A minibinder against a Burkholderiaceae lytic transglycosylase domain

The site on this lytic transglycosylase domain-containing protein from Burkholderiaceae poses a problem of mixed chemistry. Its largely helical surface puts valines and isoleucines close to arginines and glutamates, so a binder has to cover nonpolar side chains without stranding the charges beside them. All structures and binding effects described here were computed, and none was measured in a laboratory.

Target sequence: MNRSVLVDRFLATVILSLMPIAGGAVSTEVPRTPDFAHCYSSAAQYHGVNEVVLRAIAIRESTENPSAVNINSNGSKDVGVMQINSINLEELGIYGISEKHLWDACNNIYVGAWILRKHIDHSGNTWKAVGRYKSKTPSIRDEYAKEIESIVNVLIVTK

Starting binder, 88 residues: DLDELVDEAVRIFAQLYLEVKDSLSDEEASALIDDFAKFVQAMKDGNSDFDLESWTESDNPASAKVFKKLFKRLKSRGGSSLFDDDDD

The two are predicted to dock like this:
């Protein structure tokens, strides 16, 4: 994926997420329903990935929790709805995106879609690319892909 | 809000399904998903009270276990008056 396309996509992501909700820092009640469900469709359209797969990944990774964080054994951490690994922060920083932006659910989903698109560009639009979201290791990759496919089936049959 | 409740149920079920799927045959796993789809449809169809016992008393043991866990997690997340008990 060339740099000019990535810059345009990530600038749009940051602007979109900042414009609708100027500051979620106000001491408001914790919402019972995530108000970011619309971001799966827009991120999927923007990055050319499947919307239902994005949501399935979000459910698998964090149960759609924007505040989720997990520390990996190598010291990196996974942040937010899509569990964006901190190893991506160096590349994201080139585009002005830092860790603080990943706590916003919509920014997080757009970055997750970007990561999925990179795997699709590498491996084709297949379940293998979905599995690579988790790991390049074939056994882990393939098990993850089966897990995501299962969640996709749940999402489809409960529509 | 019904859409919110359905979304929360789907999120919780997906996690519970992943926890149990390796212990289920393909037929058992398919039946479990089918039972959950019926439950979601029942939620969408009515304003009637959920008869939680009917779903946790399913003839399918995997479904009964999963619905028990699902309702427990929905109760704790929602703080709903439907599930409120006097703890004292």
């Amino acid at each position: 994926m060339n740099r000019s396309v990535l810059v345009d996509r990530f600038l749009a992501t940051v602007i979109l997420s900042l414009m609708p909700i100027a500051g979620g820092a106000v001491s408001t009640e914790v919402p019972r329903t995530p108000d970011f469900a619309h971001c799966y469709s827009s991120a999927a359209q923007y990055h050319g990935v499947n919307e239902v797969v994005l949501r399935a990944i979000a459910i698998r990774e964090s149960t759609e929790n924007p505040s989720a964080v997990n520390i990996n054994s190598n010291g990196s951490k996974d942040v937010g709805v899509m569990q964006i690994n901190s190893i991506n922060l160096e590349e994201l920083g080139i585009y002005g995106i830092s860790e603080k932006h990943l706590w916003d659910a919509c920014n997080n989903i757009y970055v997750g879609a970007w990561i999925l698109r990179k795997h699709i560009d590498h491996s084709g639009n297949t379940w293998k690319a979905v599995g690579r979201y988790k790991s390049k290791t074939p056994s882990i990759r393939d098990e993850y892909a089966k897990e995501i496919e299962s969640i996709v089936n749940v999402l489809i049959v409960t529509k | 809000d019904l859409d919110e409740l359905v979304d929360e149920a789907v999120r919780i079920f997906a996690q519970l399904y992943l926890e149990v799927k390796d212990s289920l045959s393909d037929e058992e796993a398919s039946a479990l998903i089918d039972d959950f789809a019926k439950f979601v449809q029942a939620m969408k169809d009515g304003n009637s009270d959920f008869d939680l016992e009917s779903w946790t008393e399913s003839d399918n043991p995997a479904s009964a276990k999963v619905f028990k866990k699902l309702f427990k997690r929905l109760k704790s997340r929602g703080g709903s008056s439907l599930f409120d008990d006097d703890d004292d």

The starting design met the target with two helices. On the first, binder Asp7 and Arg11 formed salt bridges with target Arg55 and Glu64, while Val10, Phe13, Ala14, Tyr17 and Leu18 lay along the target helix running from Glu147 to Thr158. The second added Ile33, Phe36, Ala37, Val40 and Lys44 around target Val154, Val157 and Thr158. Every mutation was in the binder, and each mutant was compared with the baseline, the best design up to that point.

Glu4→Tyr with Gln15→Ser left computed binding about the same, and the baseline stayed. Near the start of the first helix, Tyr4 kept the glutamate's contacts with target Arg32 and Thr33 and also reached the target's Leu18. The shorter Ser15 lost the glutamine's hydrogen bond to the backbone of target Ile59, and the binder shifted. Gain and loss may have cancelled, or neither mattered much.

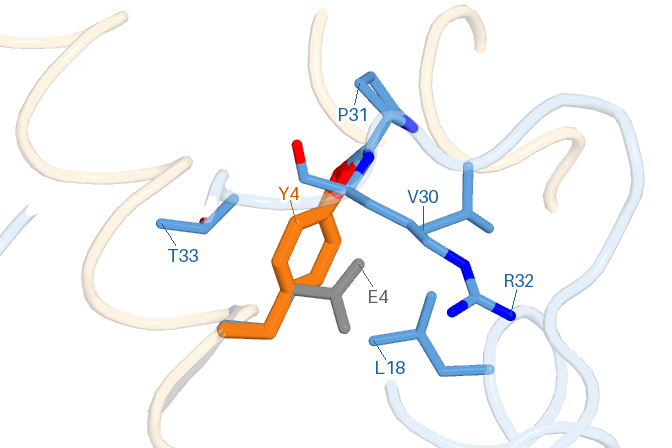
Glu4→Tyr near target Leu18, Arg32 and Thr33, with the old binder overlaid on the new pose, the old side chain in gray, the new in orange and target residues in blue. The close-ups each come from a single predicted structure, whose polar contacts are dashed; only those that persist from model to model count as bonds in the text.

Glu4→Leu with Ala37→Pro was predicted to destabilize the complex severely and was dropped. No reliable binding arrangement emerged, so there were no new contacts to read. Ala37 had rested on target Val157 from within the second helix. Proline lacks the amide hydrogen needed for helical hydrogen bonding, which made it the likelier culprit, although Leu4 was not tested alone.

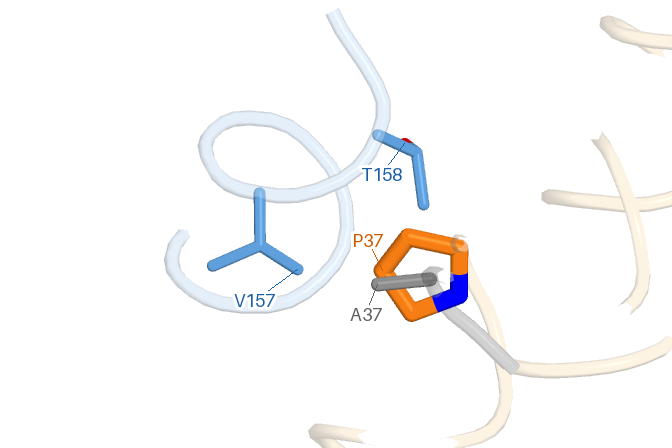
Ala37→Pro overlaid on the baseline pose, beside target Val157 and Thr158.

Ile33→Leu with Phe50→Ile was predicted to strengthen binding, and this mutant became the baseline. Ile33 had touched only target Val157, whereas Leu33 met both Val154 and Val157. Leucine branches farther from the backbone and suits helices well, so it may have fitted the valines better. Loop position 50 made no lasting target contact with either residue, but an indirect contribution could not be excluded.

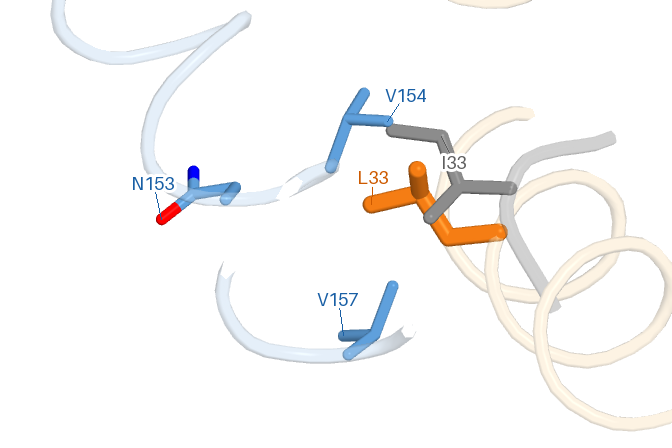
Ile33→Leu with target Asn153, Val154 and Val157.

Computed binding went down sharply with Tyr17→Val and Leu18→Tyr, so the baseline was kept. In the first helix, Tyr17 had covered target Ser150 and Val154, and Leu18 had lain against Glu147 and Ile151. The mutant could not be placed with confidence. Valine probably fell short of the surface the ring had covered, while tyrosine may have been too bulky for the leucine's place.

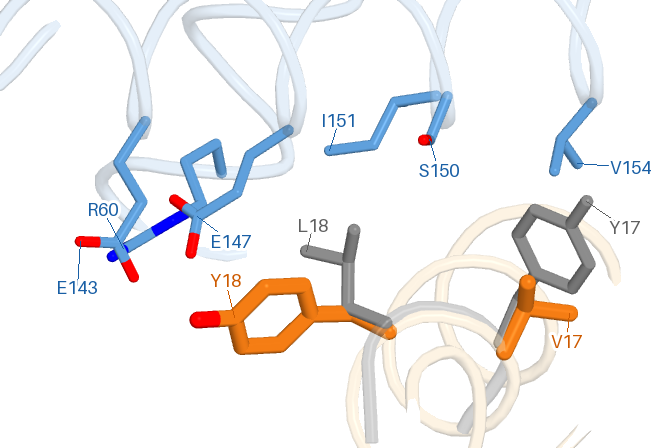
Leu18→Tyr and Tyr17→Val overlaid on the baseline pose, near target Glu147, Ser150, Ile151 and Val154.

Asp1→Ala with Leu18→Phe was predicted to weaken binding greatly and was set aside. Again the binder found no convincing position. Asp1, at the amino terminus, had no regular contact to lose, so suspicion fell on position 18. Phenylalanine is nonpolar like leucine, suggesting that the fit against target Glu147 and Ile151 depended on shape as well as hydrophobicity.

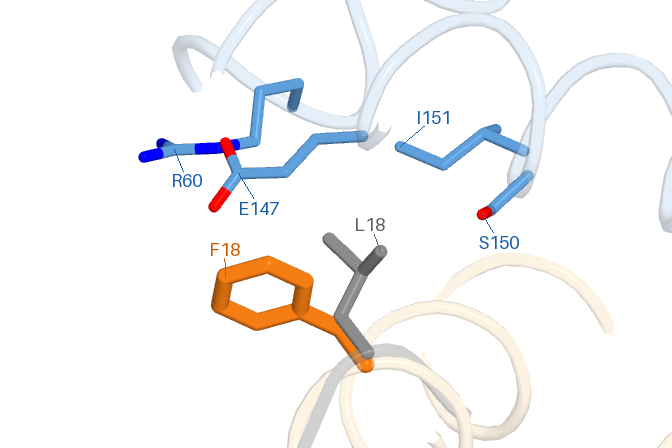
Leu18→Phe overlaid on the baseline pose, near target Arg60, Glu147 and Ile151.

The pair Phe13→Tyr and Lys44→Leu was predicted to destabilize the complex strongly and was discarded. Phe13 had sat against target Val154, and Lys44 had donated a hydrogen bond to the backbone of Thr158. Leucine cannot make that bond, and tyrosine would bring a hydroxyl into a nonpolar contact. With no dependable model of this complex, the two costs could not be separated.

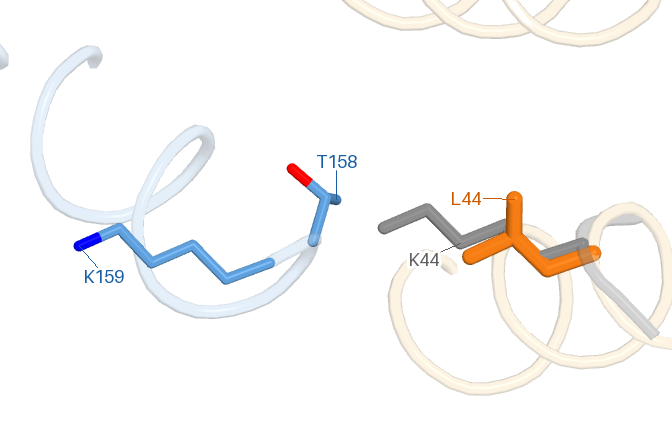
Lys44→Leu overlaid on the baseline pose, beside target Thr158 and Lys159.

With Asp1→Arg and Glu4→Arg, computed binding hardly moved, and the baseline stood. Arg1 stayed clear of the target, as the aspartate had. Arg4 settled against target Thr33, which Glu4 only grazed in this baseline. That two charge reversals made so little difference suggested that this end of the binder was peripheral to recognition.

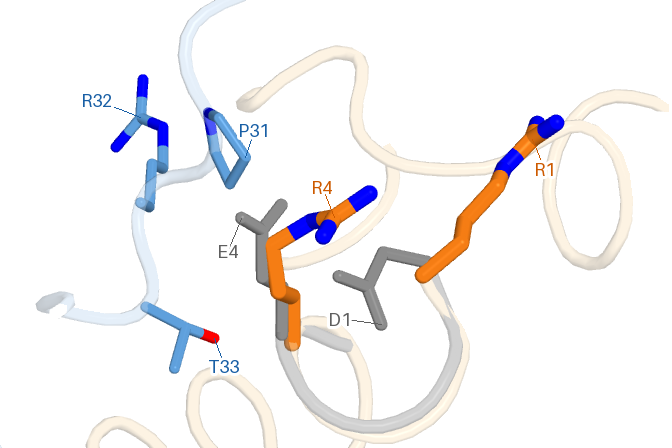
Glu4→Arg and Asp1→Arg, with target Pro31, Arg32 and Thr33.

Asp1→Thr with Lys21→Leu sent computed binding far down and was not retained. Position 1 remained out of contact. Lys21, on the first helix, had lain against target Ser150, but Leu21 scarcely reached it and the binder moved. Lysine's long, flexible chain and charged tip probably suited this polar part of the site better than a shorter, branched hydrocarbon.

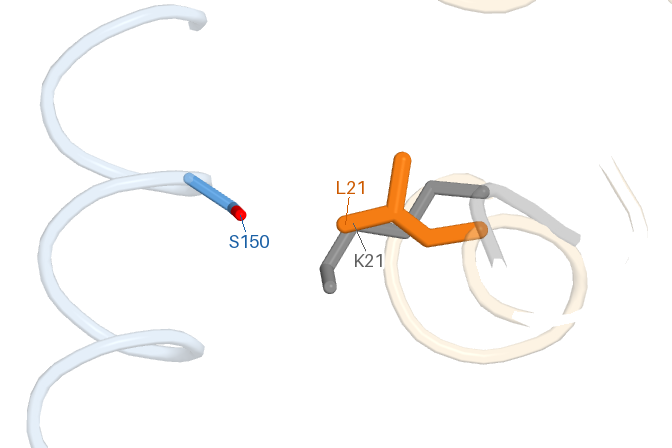
Lys21→Leu beside target Ser150.

Asp1→Ser with Ala37→Gly was predicted to stabilize the complex and was adopted as the baseline. The contacts did not explain the gain: Ser1 had no stable partner on the target, and Gly37 only brushed Val157, against which alanine had packed. Glycine usually costs helix stability, so this is not a substitution to generalize from, and the benefit could have come from either mutation.

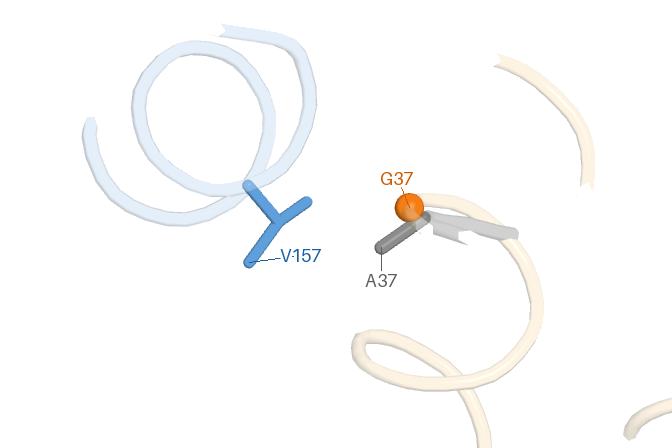
Ala37→Gly beside target Val157.

Leu18→Phe, this time with Phe36→Ala, was predicted to weaken binding substantially, leaving the baseline in place. Phe18 kept target Ile151 but exchanged Glu147 for Arg60. Phe36 had spanned target Val154 and Thr158, whereas Ala36 made only glancing contact with Thr158. Binder Phe13 also lost Val154, which binder Ala14 now met. Removing one ring and adding another elsewhere apparently disturbed the packing of both helices.

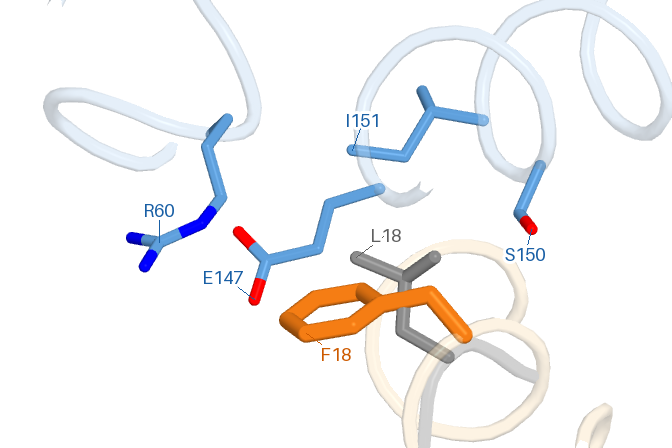
Leu18→Phe near target Arg60, Glu147 and Ile151, with the old binder overlaid on the new pose.

For Arg11→Glu with Leu18→Glu, computed binding fell steeply, and neither mutation was kept. No trustworthy arrangement was found. Arg11 had packed against target Thr63 and Glu64 and formed a salt bridge with the latter, despite lying near the like-charged Arg55. Glu11 would turn that bridge into a repulsion, while Glu18 would put an acid beside target Glu147 and the nonpolar Ile151. Either might have been enough.

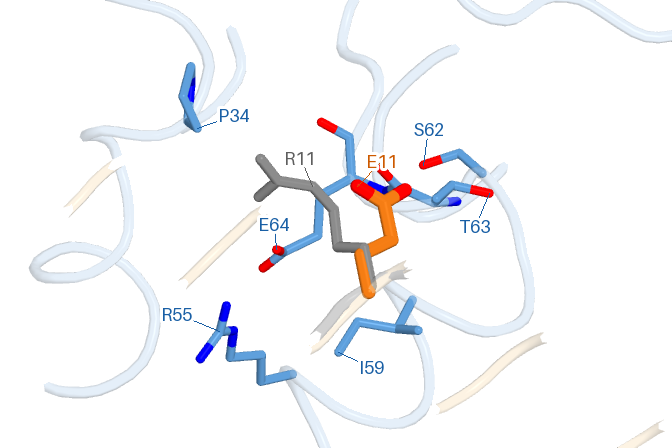
Arg11→Glu overlaid on the baseline pose, near target Arg55, Thr63 and Glu64.

Asp22→Phe with Lys44→Ser was predicted to leave binding essentially unchanged, so the baseline remained. Phe22 removed a negative charge near target Glu143 and packed against Lys146, while Ser44 gave up the hydrogen bond to Thr158. These effects may have offset each other. Still, that bond was dispensable here, which cast more suspicion on Phe13→Tyr in the earlier pairing with Lys44→Leu.

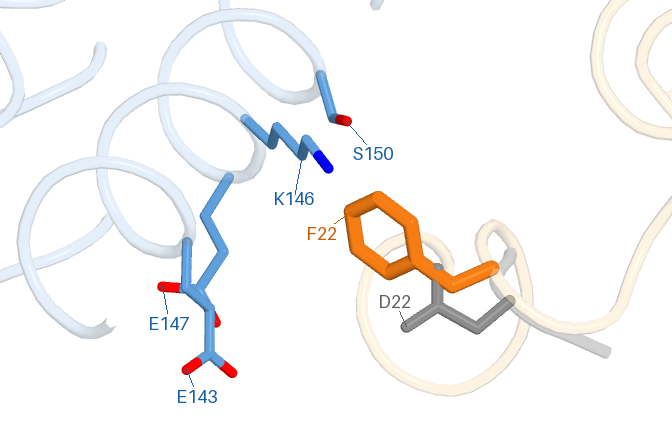
Asp22→Phe with target Glu143, Lys146, Glu147 and Ser150.

Computed binding went up with Val10→Ile and Trp55→Tyr, and both passed into the baseline. Ile10 contacted target Thr158 just as valine had, and its extra carbon may have filled the space more snugly. Binder position 55, in the third helix, had no persistent target contact before or after. With the partners unchanged, the contacts could not say which mutation helped.

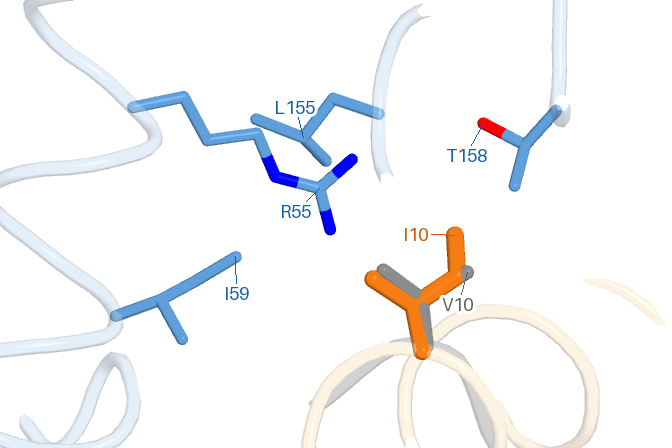
Val10→Ile among target Arg55, Ile59, Leu155 and Thr158.

Tyr17→Thr with Gln41→Trp was predicted to weaken binding by a wide margin and was rejected. Thr17 barely reached target Ser150 and Val154, both previously covered by the ring. Unlike the glutamine, Trp41 engaged the target, packing on Lys159 and hydrogen bonding to its backbone. Binder Lys21 left Ser150 for a salt bridge with target Glu143, and binder Leu33 regained Val157. These additions apparently could not replace the tyrosine, consistent with the earlier valine mutant.

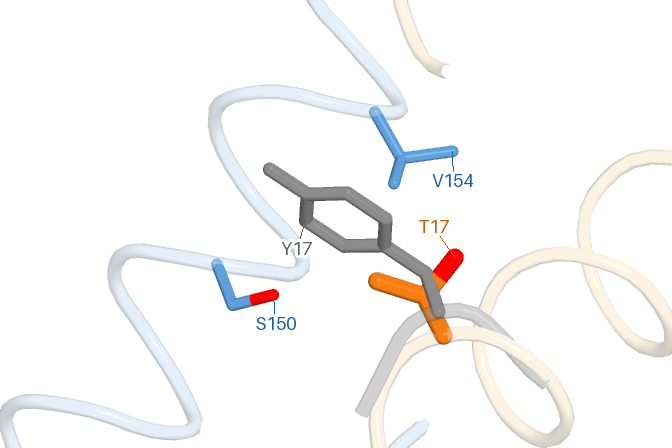
Tyr17→Thr beside target Ser150 and Val154.

Lys21→Ile with Val40→Leu was predicted to destabilize the complex, and the baseline was unchanged. Leu40, in the second helix, kept the valine's contact with target Thr158, but Ile21 lost most of the lysine's contact with Ser150. This echoed the leucine mutant and pointed to position 21, though crowding by the larger Leu40 remained possible.

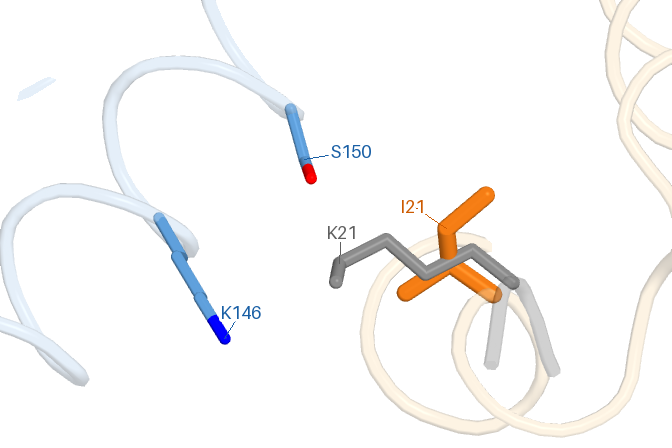
Lys21→Ile near target Lys146 and Ser150.

Glu53→Leu with Phe83→Leu made no appreciable difference to computed binding and was not carried forward. Position 53 in the third helix and position 83 in the tail lacked consistent target contacts with either the old or the new side chains. The binder shifted, but neither leucine joined the interface.

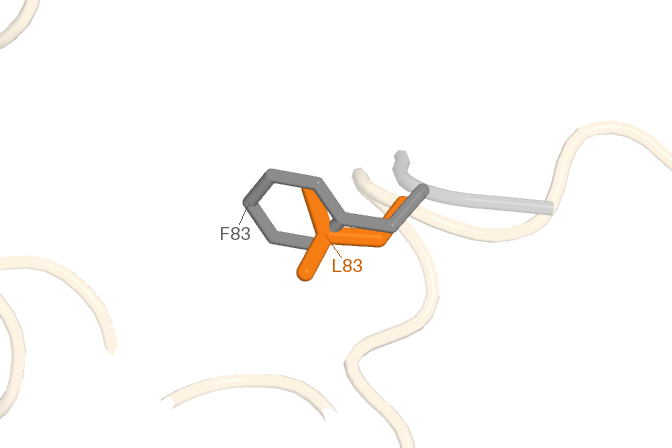
Phe83→Leu, with no target residue near enough to be drawn.

The best design overall therefore carried Asp1→Ser, Val10→Ile, Ile33→Leu, Ala37→Gly, Phe50→Ile and Trp55→Tyr. It was predicted to bind far more strongly than the starting design, with a confidently modelled interface.

Final binder: SLDELVDEAIRIFAQLYLEVKDSLSDEEASALLDDFGKFVQAMKDGNSDIDLESYTESDNPASAKVFKKLFKRLKSRGGSSLFDDDDD

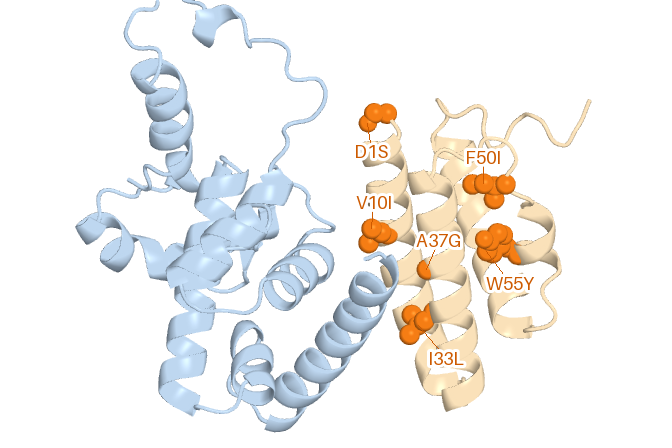
The whole final complex, with the target in pale blue, the binder in pale orange and side chains that differ from the start as orange spheres.

The predictions favor a binder that covers the target helix from Glu147 to Thr158 with closely fitted, mostly nonpolar side chains. That means aromatic rings at binder positions 13, 17 and 36 around target Val154, leucine at 18 against Glu147 and Ile151, and leucine at 33 against Asn153 and Val154. Binder Ile10 and Val40 supply aliphatic packing on target Thr158, and the untested Ala14 sits on Ile151. At the polar margins, the favored design keeps binder Arg11 paired with target Glu64, the untested Asp7 with Arg55, and Lys21 against Ser150. Positions 1 and 4 appear more permissive.

Because the mutations came in pairs, the cautions are inferences. The predictions argue against aromatic or acidic residues at 18, small side chains at 17 or 36, branched hydrocarbons at 21, an acid at 11, proline at 37 and probably tyrosine at 13. They favor preserving the central packing over adding contacts at its edge.